# Mutating a nanobody against a phasin domain-containing protein

Target, a phasin domain-containing protein: MSLTNNWDGFLEAVRDGVVVLAKNTVNDAVSQAQNDAQAFIAKTETRLKRWGDALADGVIDLDDFEFLVGGQRDLAQLHALKAIGLAKAQLERFRQGLISLIVTSASEAVGL

Starting nanobody, numbered sequentially along its chain: EVQLVESGGGLVQAGGSLRLSCVASGISLSSNIGAWYRQPPGNERDWVATILGTLIDYADSVKGRFTVSRDNAKNTLYLQMNSLEPEDTATYYCWDKKHKIWGQGTLVTVSS

Structure prediction before any mutation:
């Protein structure tokens, strides 16, 4: 199944995973973490759909997808999490975890 | 030895054009993810564009102005930059995912 055709399943998987990620990295700031994850996904939606569809079609493998998504890390500005005064190290752990979660969630959404 | 060498940078007026080249030696670019990044003075490297076969993506800030291409016979990745703006001033790097190597970079300076 393409990522574009299961976009809602992908978004649900990310939302669910952000709950756990927020607990483990940003002091359980779930509301702020969800806002920042949604903002990142919105900024990257066209690219994620295109790369995820290529993943689903076997044009790229999961390692390639991870590299492409990781290249977008600067778009994870994390404004909501920054506003509550979290340490830089916590923000970086969340950013890296978010990229990994997106990769895992996309893999699940396309049936890998 | 495996190497990427960028060239084609220089000083150009706003609105101008430049074509950057990234010549690979010791590796083949034909079946690999190629990427262009740029590092503005005093800043971190930002993603510019990726190419894998016919799958091509650009950062929003350069879309419509920059074009990436590859010439397999010359083992060269290109970045055509049109309608250059002062904020495009940066050292431009090509990157090869398979071997995880960067070139030395080529400086582009856009004057107002």
């Amino acid at each position: 199944m393409s990522l574009t055709n299961n976009w809602d399943g992908f978004l649900e998987a990310v939302r669910d995973g952000v709950v756990v990620l927020a607990k483990n990295t940003v002091n359980d700031a779930v509301s702020q973490a969800q806002n920042d994850a949604q903002a990142f996904i919105a900024k990257t939606e066209t690219r994620l759909k295109r790369w995820g569809d290529a993943l689903a079609d076997g044009v790229i493998d999961l390692d390639d997808f991870e590299f492409l998504v990781g290249g977008q890390r600067d778009l994870a500005q994390l404004h909501a999490l920054k506003a509550i005064g979290l340490a830089k190290a916590q923000l970086e752990r969340f950013r890296q975890g978010l990229i990994s979660l997106i990769v895992t969630s996309a893999s699940e959404a396309v049936g890998l | 030895e495996v190497q990427l060498v960028e060239s084609g940078g220089g000083l150009v007026q706003a609105g101008g054009s430049l074509r950057l080249s990234c010549v690979a030696s010791g590796i083949s670019l034909s079946s690999n993810i190629g990427a262009w990044y740029r590092q503005p003075p005093g800043n971190e490297r930002d993603w510019v564009a990726t190419i894998l076969g016919t799958l091509i993506d650009y950062a929003d800030s350069v879309k419509g102005r920059f074009t990436v291409s590859r010439d397999n016979a010359k083992n060269t990745l290109y970045l055509q930059m049109n309608s250059l703006e002062p904020e495009d001033t940066a050292t431009y790097y090509c990157w090869d995912k398979k071997h995880k190597i960067w070139g030395q970079g080529t400086l582009v300076t856009v004057s107002s």

Every structure and binding effect described here is a computed prediction, not a measurement.

## Step 1: L55->F and K97->N

Problem: How does the starting binder respond to L55->F in CDR2 and K97->N in CDR3?

Solution: The pair is predicted to be harmless but no help, so the start remains the incumbent, or best design so far. Neither version docks reliably, leaving no contacts to compare.

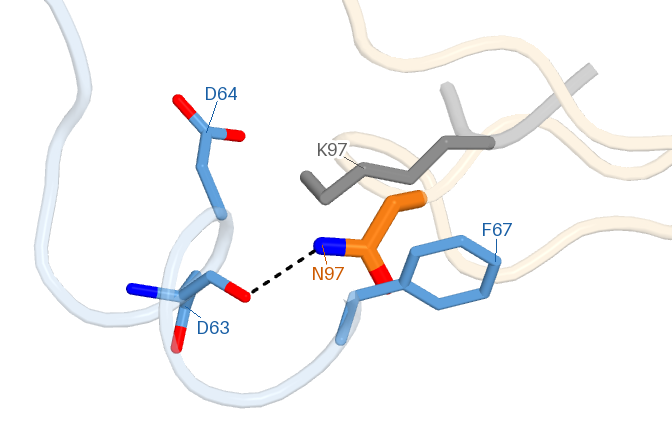
Binder K97->N with target D63, D64 and F67, showing the old side chain in gray, the new in orange and the target's residues in blue. The close-ups each come from a single predicted structure, whose polar contacts are dashed; some don't hold up in repeat predictions, and the text doesn't count them.

## Step 2: I33->Y and D57->L

Problem: What happens with I33->Y in CDR1 and D57->L in CDR2?

Solution: The variant underperforms in silico and is dropped. It gains an aromatic ring and loses a negative charge, but its placement is too uncertain to show which matters.

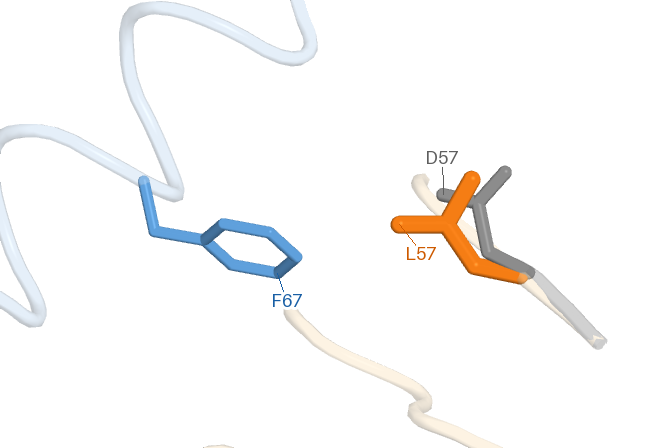
Binder D57->L with target F67, the old binder overlaid on the new pose.

## Step 3: D57->M and A59->Q

Problem: Does CDR2 benefit from D57->M together with A59->Q?

Solution: These mutations are expected to hurt, and the incumbent stays. Both side chains become longer and more flexible, but no dependable binding mode emerges to explain the result.

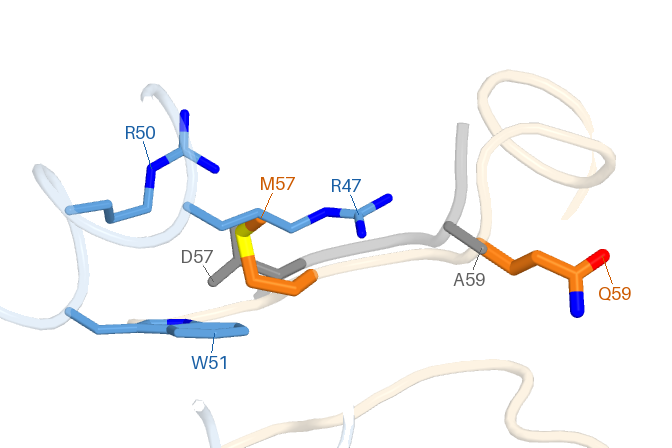
Binder D57->M and A59->Q with target R47, R50 and W51.

## Step 4: L55->V and W95->A

Problem: What comes of shrinking two side chains, with L55->V in CDR2 and W95->A in CDR3?

Solution: The modelled interaction is about as strong as before, so neither mutation is kept. Contacts can now be read, however: binder V55 rests against target R50, and binder A95 grazes target F67.

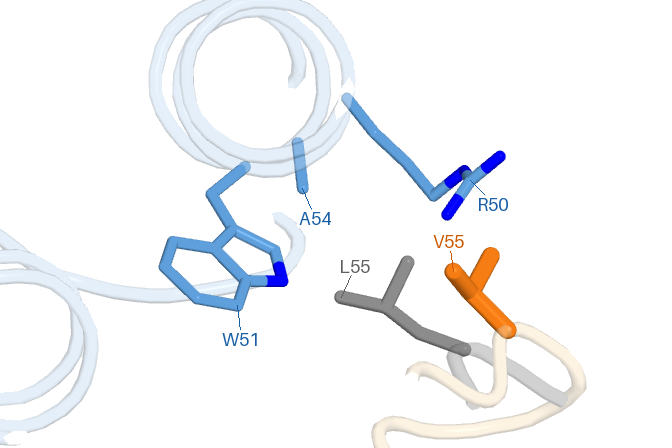
Binder L55->V with target R50, W51 and A54.

## Step 5: D57->F

Problem: What does the CDR2 mutation D57->F do alone?

Solution: It is predicted to be harmful and is discarded. With no second mutation to blame, phenylalanine appears to suit this position less than aspartate, although the unsettled docking cannot say why.

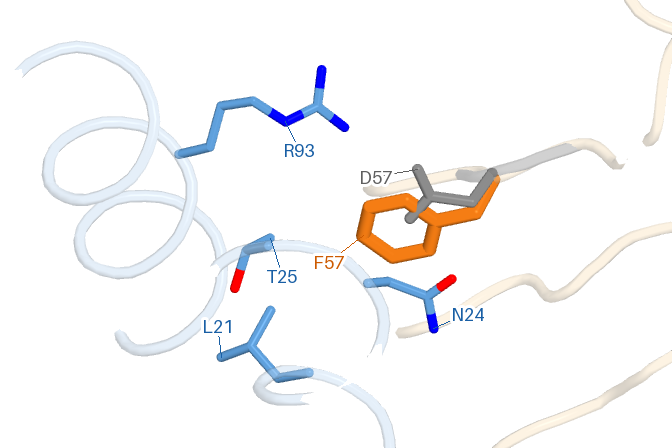
Binder D57->F with target L21, N24, T25 and R93, the old binder overlaid on the new pose.

## Step 6: I33->S and D57->W

Problem: How does a small polar residue in CDR1, I33->S, combine with a large aromatic in CDR2, D57->W?

Solution: The variant is predicted to bind more weakly, so the start holds. There is again no trustworthy interface to inspect, but every variant lacking binder D57 has so far fallen behind.

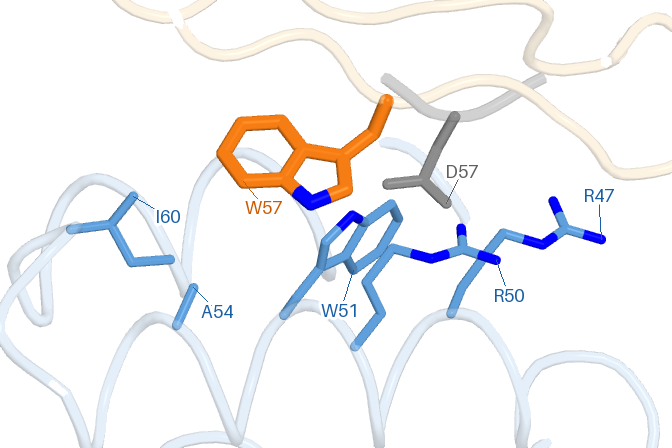
Binder D57->W with target R47, R50, W51, A54 and I60.

## Step 7: L52->K and K97->N

Problem: What if CDR2 gains a lysine through L52->K while CDR3 loses one through K97->N?

Solution: This design outperforms the start in silico and becomes the incumbent, now with a defined pose. Binder K52 forms a salt bridge with target D64, lies against target I60 and hydrogen-bonds to the backbone of target V59. Binder N97 hydrogen-bonds to the same D64 and leans on target F67.

Lysine's hydrocarbon stem and charged tip plausibly suit this mix of nonpolar and acidic neighbours. K97->N brought no gain alongside L55->F, which hints at a role for K52, but the two may need each other.

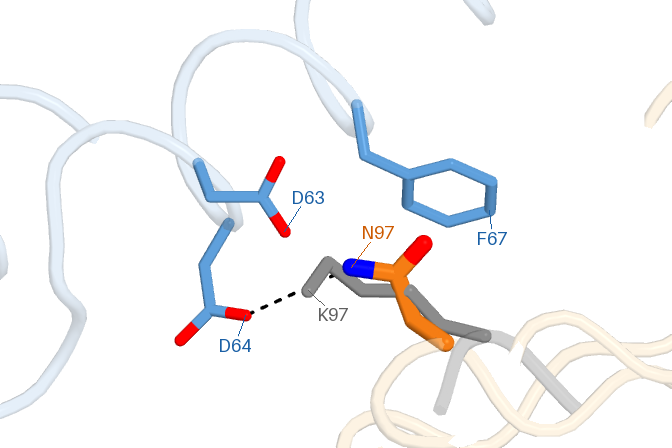
Binder K97->N with target D63, D64 and F67.

## Step 8: I33->L

Problem: Does the shape change of I33->L in CDR1 matter?

Solution: The modelled interaction gets stronger, and L33 is carried forward. Both isomers sit against D64, F67 and L68 on a target helix. Leucine branches farther from the backbone and may fit that surface better. Elsewhere, binder L55 gains contact with target R50, while binder K52 loses its hydrogen bond to the backbone of target V59.

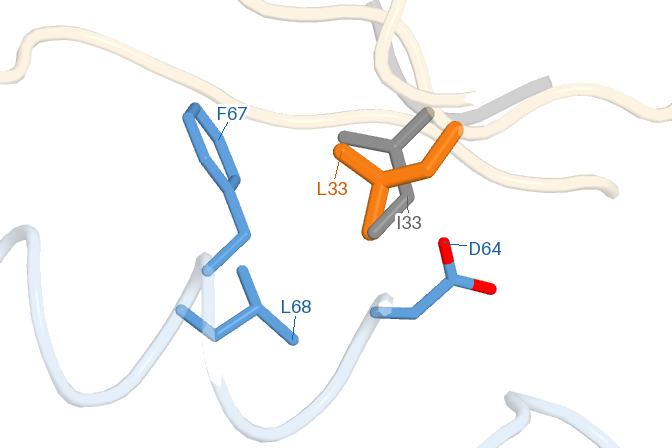
Binder I33->L with target D64, F67 and L68.

## Step 9: L33->R and D57->S

Problem: How do L33->R in CDR1 and D57->S in CDR2 affect the incumbent?

Solution: The variant is predicted to bind much more weakly and is rejected. It no longer docks convincingly. In the incumbent, binder L33 covers target F67 and L68, while binder D57 nestles against target R50 and W51, making a salt bridge to the first and a hydrogen bond to the second. Putting a charge on a hydrophobic patch or removing an ion pair could each be costly.

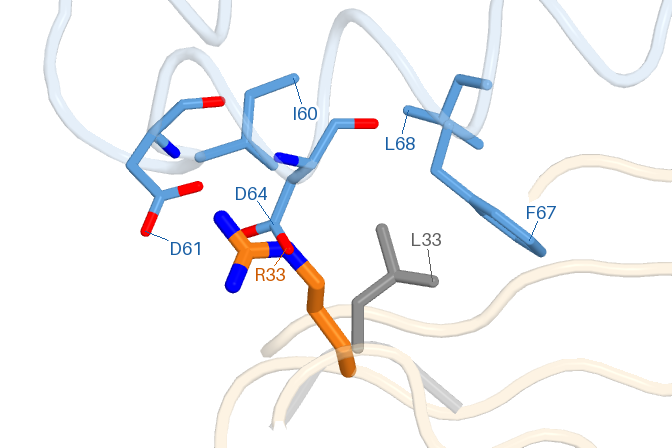
Binder L33->R with target I60, D61, D64, F67 and L68, the variant overlaid on the earlier design's pose.

## Step 10: Y58->F and N97->H

Problem: What is the effect of Y58->F in CDR2 with N97->H in CDR3?

Solution: The pair is predicted to be harmless, without gain, and is not adopted. Binder Y58 only brushes target R47, whereas F58 hydrogen-bonds to it through its backbone. Binder N97 hydrogen-bonds to target D63 and D64; H97 keeps only the D63 bond, along with the packing on target F67. Gains and losses may cancel.

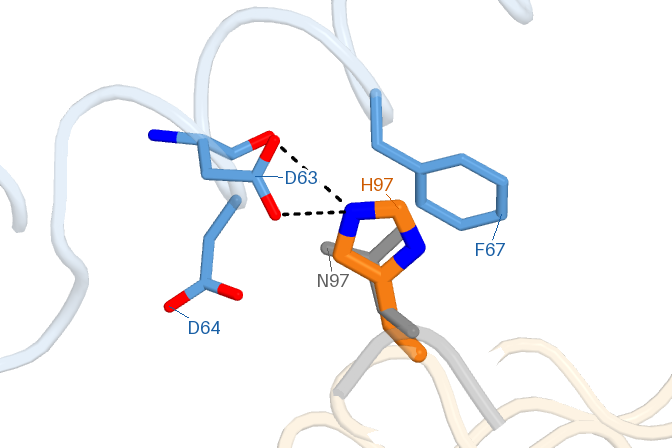
Binder N97->H with target D63, D64 and F67.

## Step 11: L33->M and T50->S

Problem: Where do L33->M in CDR1 and T50->S in CDR2 leave the design?

Solution: It performs about equally in silico, so the incumbent stays. Binder M33 meets target D64, F67 and L68 just as leucine does, suggesting that another long nonpolar side chain can serve. Binder S50, lacking threonine's methyl group, trades packing on target L68 for faint contact with F67 and L68.

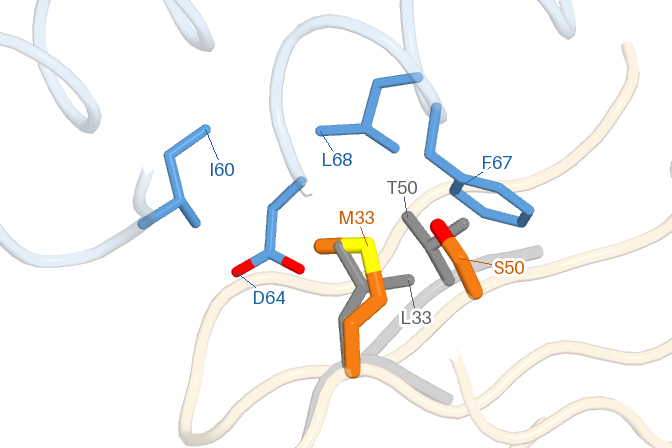
Binder L33->M and T50->S with target I60, D64, F67 and L68.

## Step 12: K52->Y and A59->S

Problem: What follows from two new hydroxyl groups in CDR2, through K52->Y and A59->S?

Solution: The modelled interaction gets weaker, and both are discarded. Binder Y52 looks well connected, packing against target I60 and D64 and hydrogen-bonding to D64 and the V59 backbone. Yet it cannot reproduce lysine's salt bridge with D64. Since binder position 59 only skims target R47 either way, the lost charge is the likelier cause.

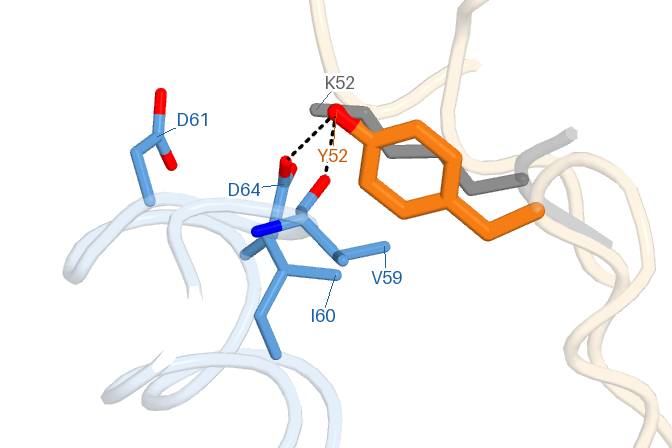
Binder K52->Y with target V59, I60, D61 and D64.

## Step 13: L33->V and N97->H

Problem: How does N97->H in CDR3 fare beside L33->V in CDR1?

Solution: This combination underperforms in silico and is set aside. Binder V33 still touches target D64 and F67 but no longer reaches L68, and binder H97 again lacks the hydrogen bond to D64. Because H97 was tolerated in step 10, suspicion falls on the shorter valine, though it is not tested alone.

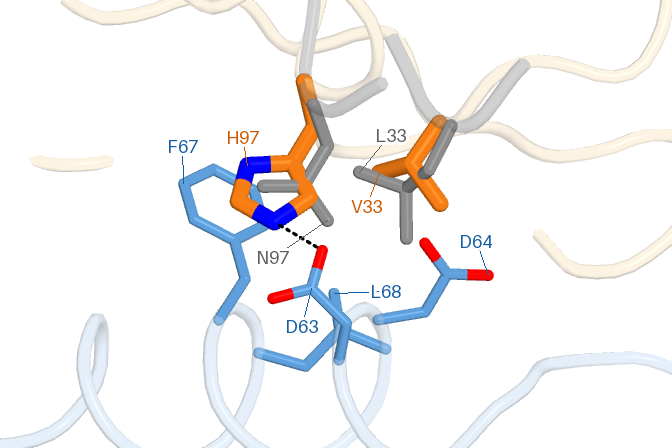
Binder N97->H and L33->V with target D63, D64, F67 and L68.

## Step 14: D57->Q and A59->V

Problem: What do the CDR2 mutations D57->Q and A59->V accomplish?

Solution: They are expected to hurt, and neither is retained. Binder Q57 hydrogen-bonds to target R50 and touches W51, but the salt bridge to R50 and the hydrogen bond to W51 are gone. A neutral amide seems a poor substitute for the carboxylate. Binder V59 grazes target R47 as alanine does, while binder W47 loses its contact with that arginine.

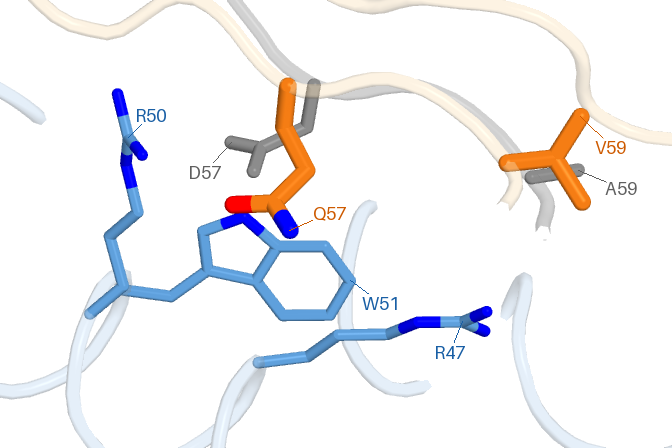
Binder D57->Q and A59->V with target R47, R50 and W51.

## Step 15: D57->Y and A59->N

Problem: And if the same CDR2 positions receive D57->Y and A59->N?

Solution: The modelled interaction gets far weaker, so the incumbent holds. Binder Y57 packs against target W51 but gives up the hydrogen bond to it and all contact with R50. Binder N59 has no lasting partner, and binder W47 again parts from target R47. Aromatic packing apparently cannot replace aspartate's polar contacts, although N59 may share the blame.

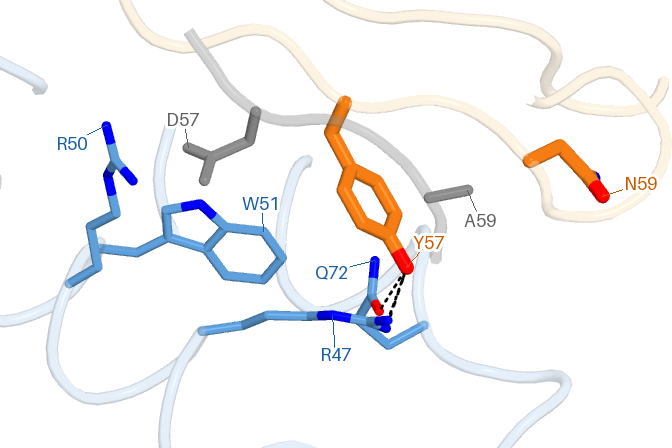
Binder D57->Y and A59->N with target R47, R50, W51 and Q72.

## Step 16: N32->S and T54->D

Problem: What changes with N32->S in CDR1 and T54->D in CDR2?

Solution: The design is predicted to bind more tightly and takes over as incumbent. Neither position touches the target consistently, before or after, so direct contacts do not explain the gain. Binder K52 recovers its hydrogen bond to the target V59 backbone, and binder E44 is no longer close to the like-charged target D74, while binder L55 leaves target R50. A small shift in pose may be involved.

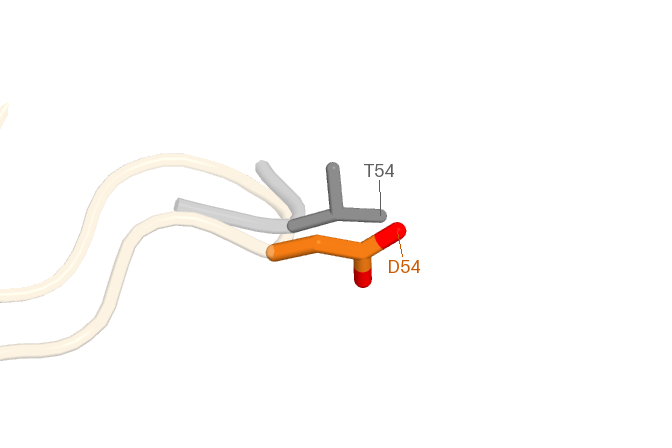
Binder T54->D, with no target residue near enough to be drawn.

## Step 17: S30->E and S31->G

Problem: Does CDR1 do better or worse with S30->E and S31->G?

Solution: The pair is predicted to be helpful, and both mutations join the incumbent. Neither the old nor the new residues hold on to the target. Glycine permits more backbone shapes and glutamate adds charge, but the contacts leave the cause open.

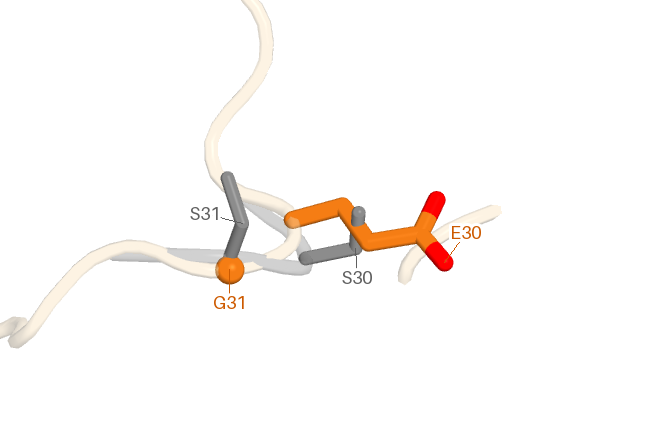
Binder S30->E and S31->G, with no target residue near enough to be drawn.

## Step 18: L55->W and W95->I

Problem: What results from adding a tryptophan to CDR2, L55->W, and removing one from CDR3, W95->I?

Solution: The variant outperforms the incumbent in silico and replaces it. Binder L55 touches only target W51, whereas W55 spans W51 and A54 in a helix and V59 and I60 in the adjoining loop. Binder I95 preserves the contact with target F67. Nearby, binder K52 gains packing on target I60 but loses its bond to the V59 backbone. The broad indole ring plausibly covers more hydrophobic surface, though either mutation could contribute.

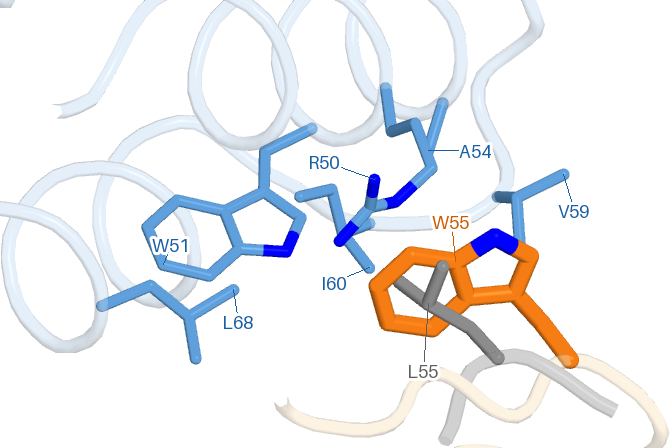
Binder L55->W with target R50, W51, A54, V59, I60 and L68.

## Step 19: W55->I and N97->A

Problem: How does the design handle W55->I in CDR2 with N97->A in CDR3?

Solution: These mutations are expected to hurt badly and are rejected. Of tryptophan's four target partners, binder I55 keeps only V59. Binder A97 still touches target F67 but cannot make asparagine's hydrogen bonds to D63 and D64. Binder L33, A35 and Y37 all lose F67, and new contacts form elsewhere, suggesting that the interface shifts when both anchors go.

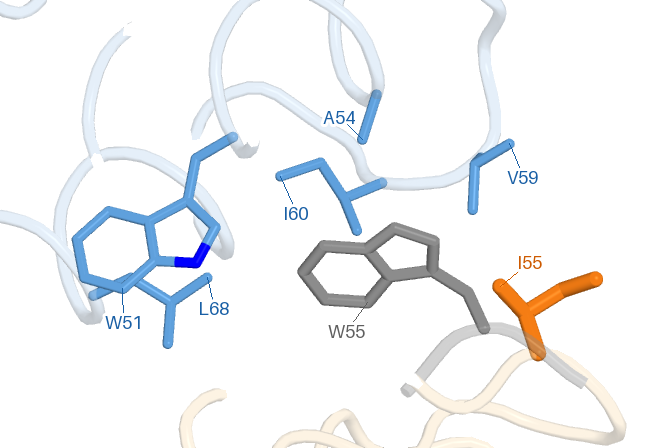
Binder W55->I with target W51, A54, V59, I60 and L68.

## The resulting design

The best design is the one from step 18: EVQLVESGGGLVQAGGSLRLSCVASGISLEGSLGAWYRQPPGNERDWVATIKGDWIDYADSVKGRFTVSRDNAKNTLYLQMNSLEPEDTATYYCIDNKHKIWGQGTLVTVSS

It carries S30->E, S31->G, N32->S, I33->L, L52->K, T54->D, L55->W, W95->I and K97->N. It far outperforms the start in silico, and its interface is predicted with confidence.

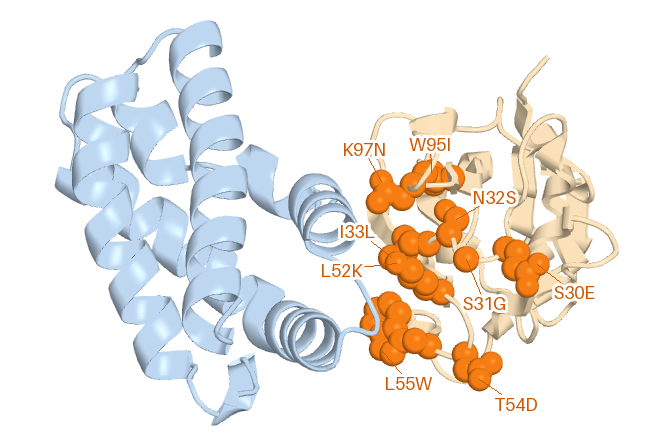
The whole final complex, with the target in pale blue, the binder in pale orange and side chains that differ from the start as orange spheres.

## What this target wants from a binder

The predictions favor hydrophobic cover on two patches. Target F67 and L68 are met by binder L33, A35, Y37, T50 and I95, with leucine or methionine best suited to position 33. Target W51, A54, V59 and I60 appear to welcome a broad aromatic such as tryptophan at binder position 55.

Around these patches, they favor matched polar groups: aspartate at binder 57 for target R50 and W51, lysine at binder 52 for target D64, and a hydrogen-bond donor such as asparagine at binder 97 for target D63 and D64. Binder K100 and framework D46 add salt bridges to target D63 and R73 respectively, though neither is mutated here.

The models argue against replacing binder D57, since every variant without it fares worse. With less certainty, because these changes come in pairs, they also disfavor a short or charged residue at binder 33, losing the charge at 52, and trimming 55 and 97 together.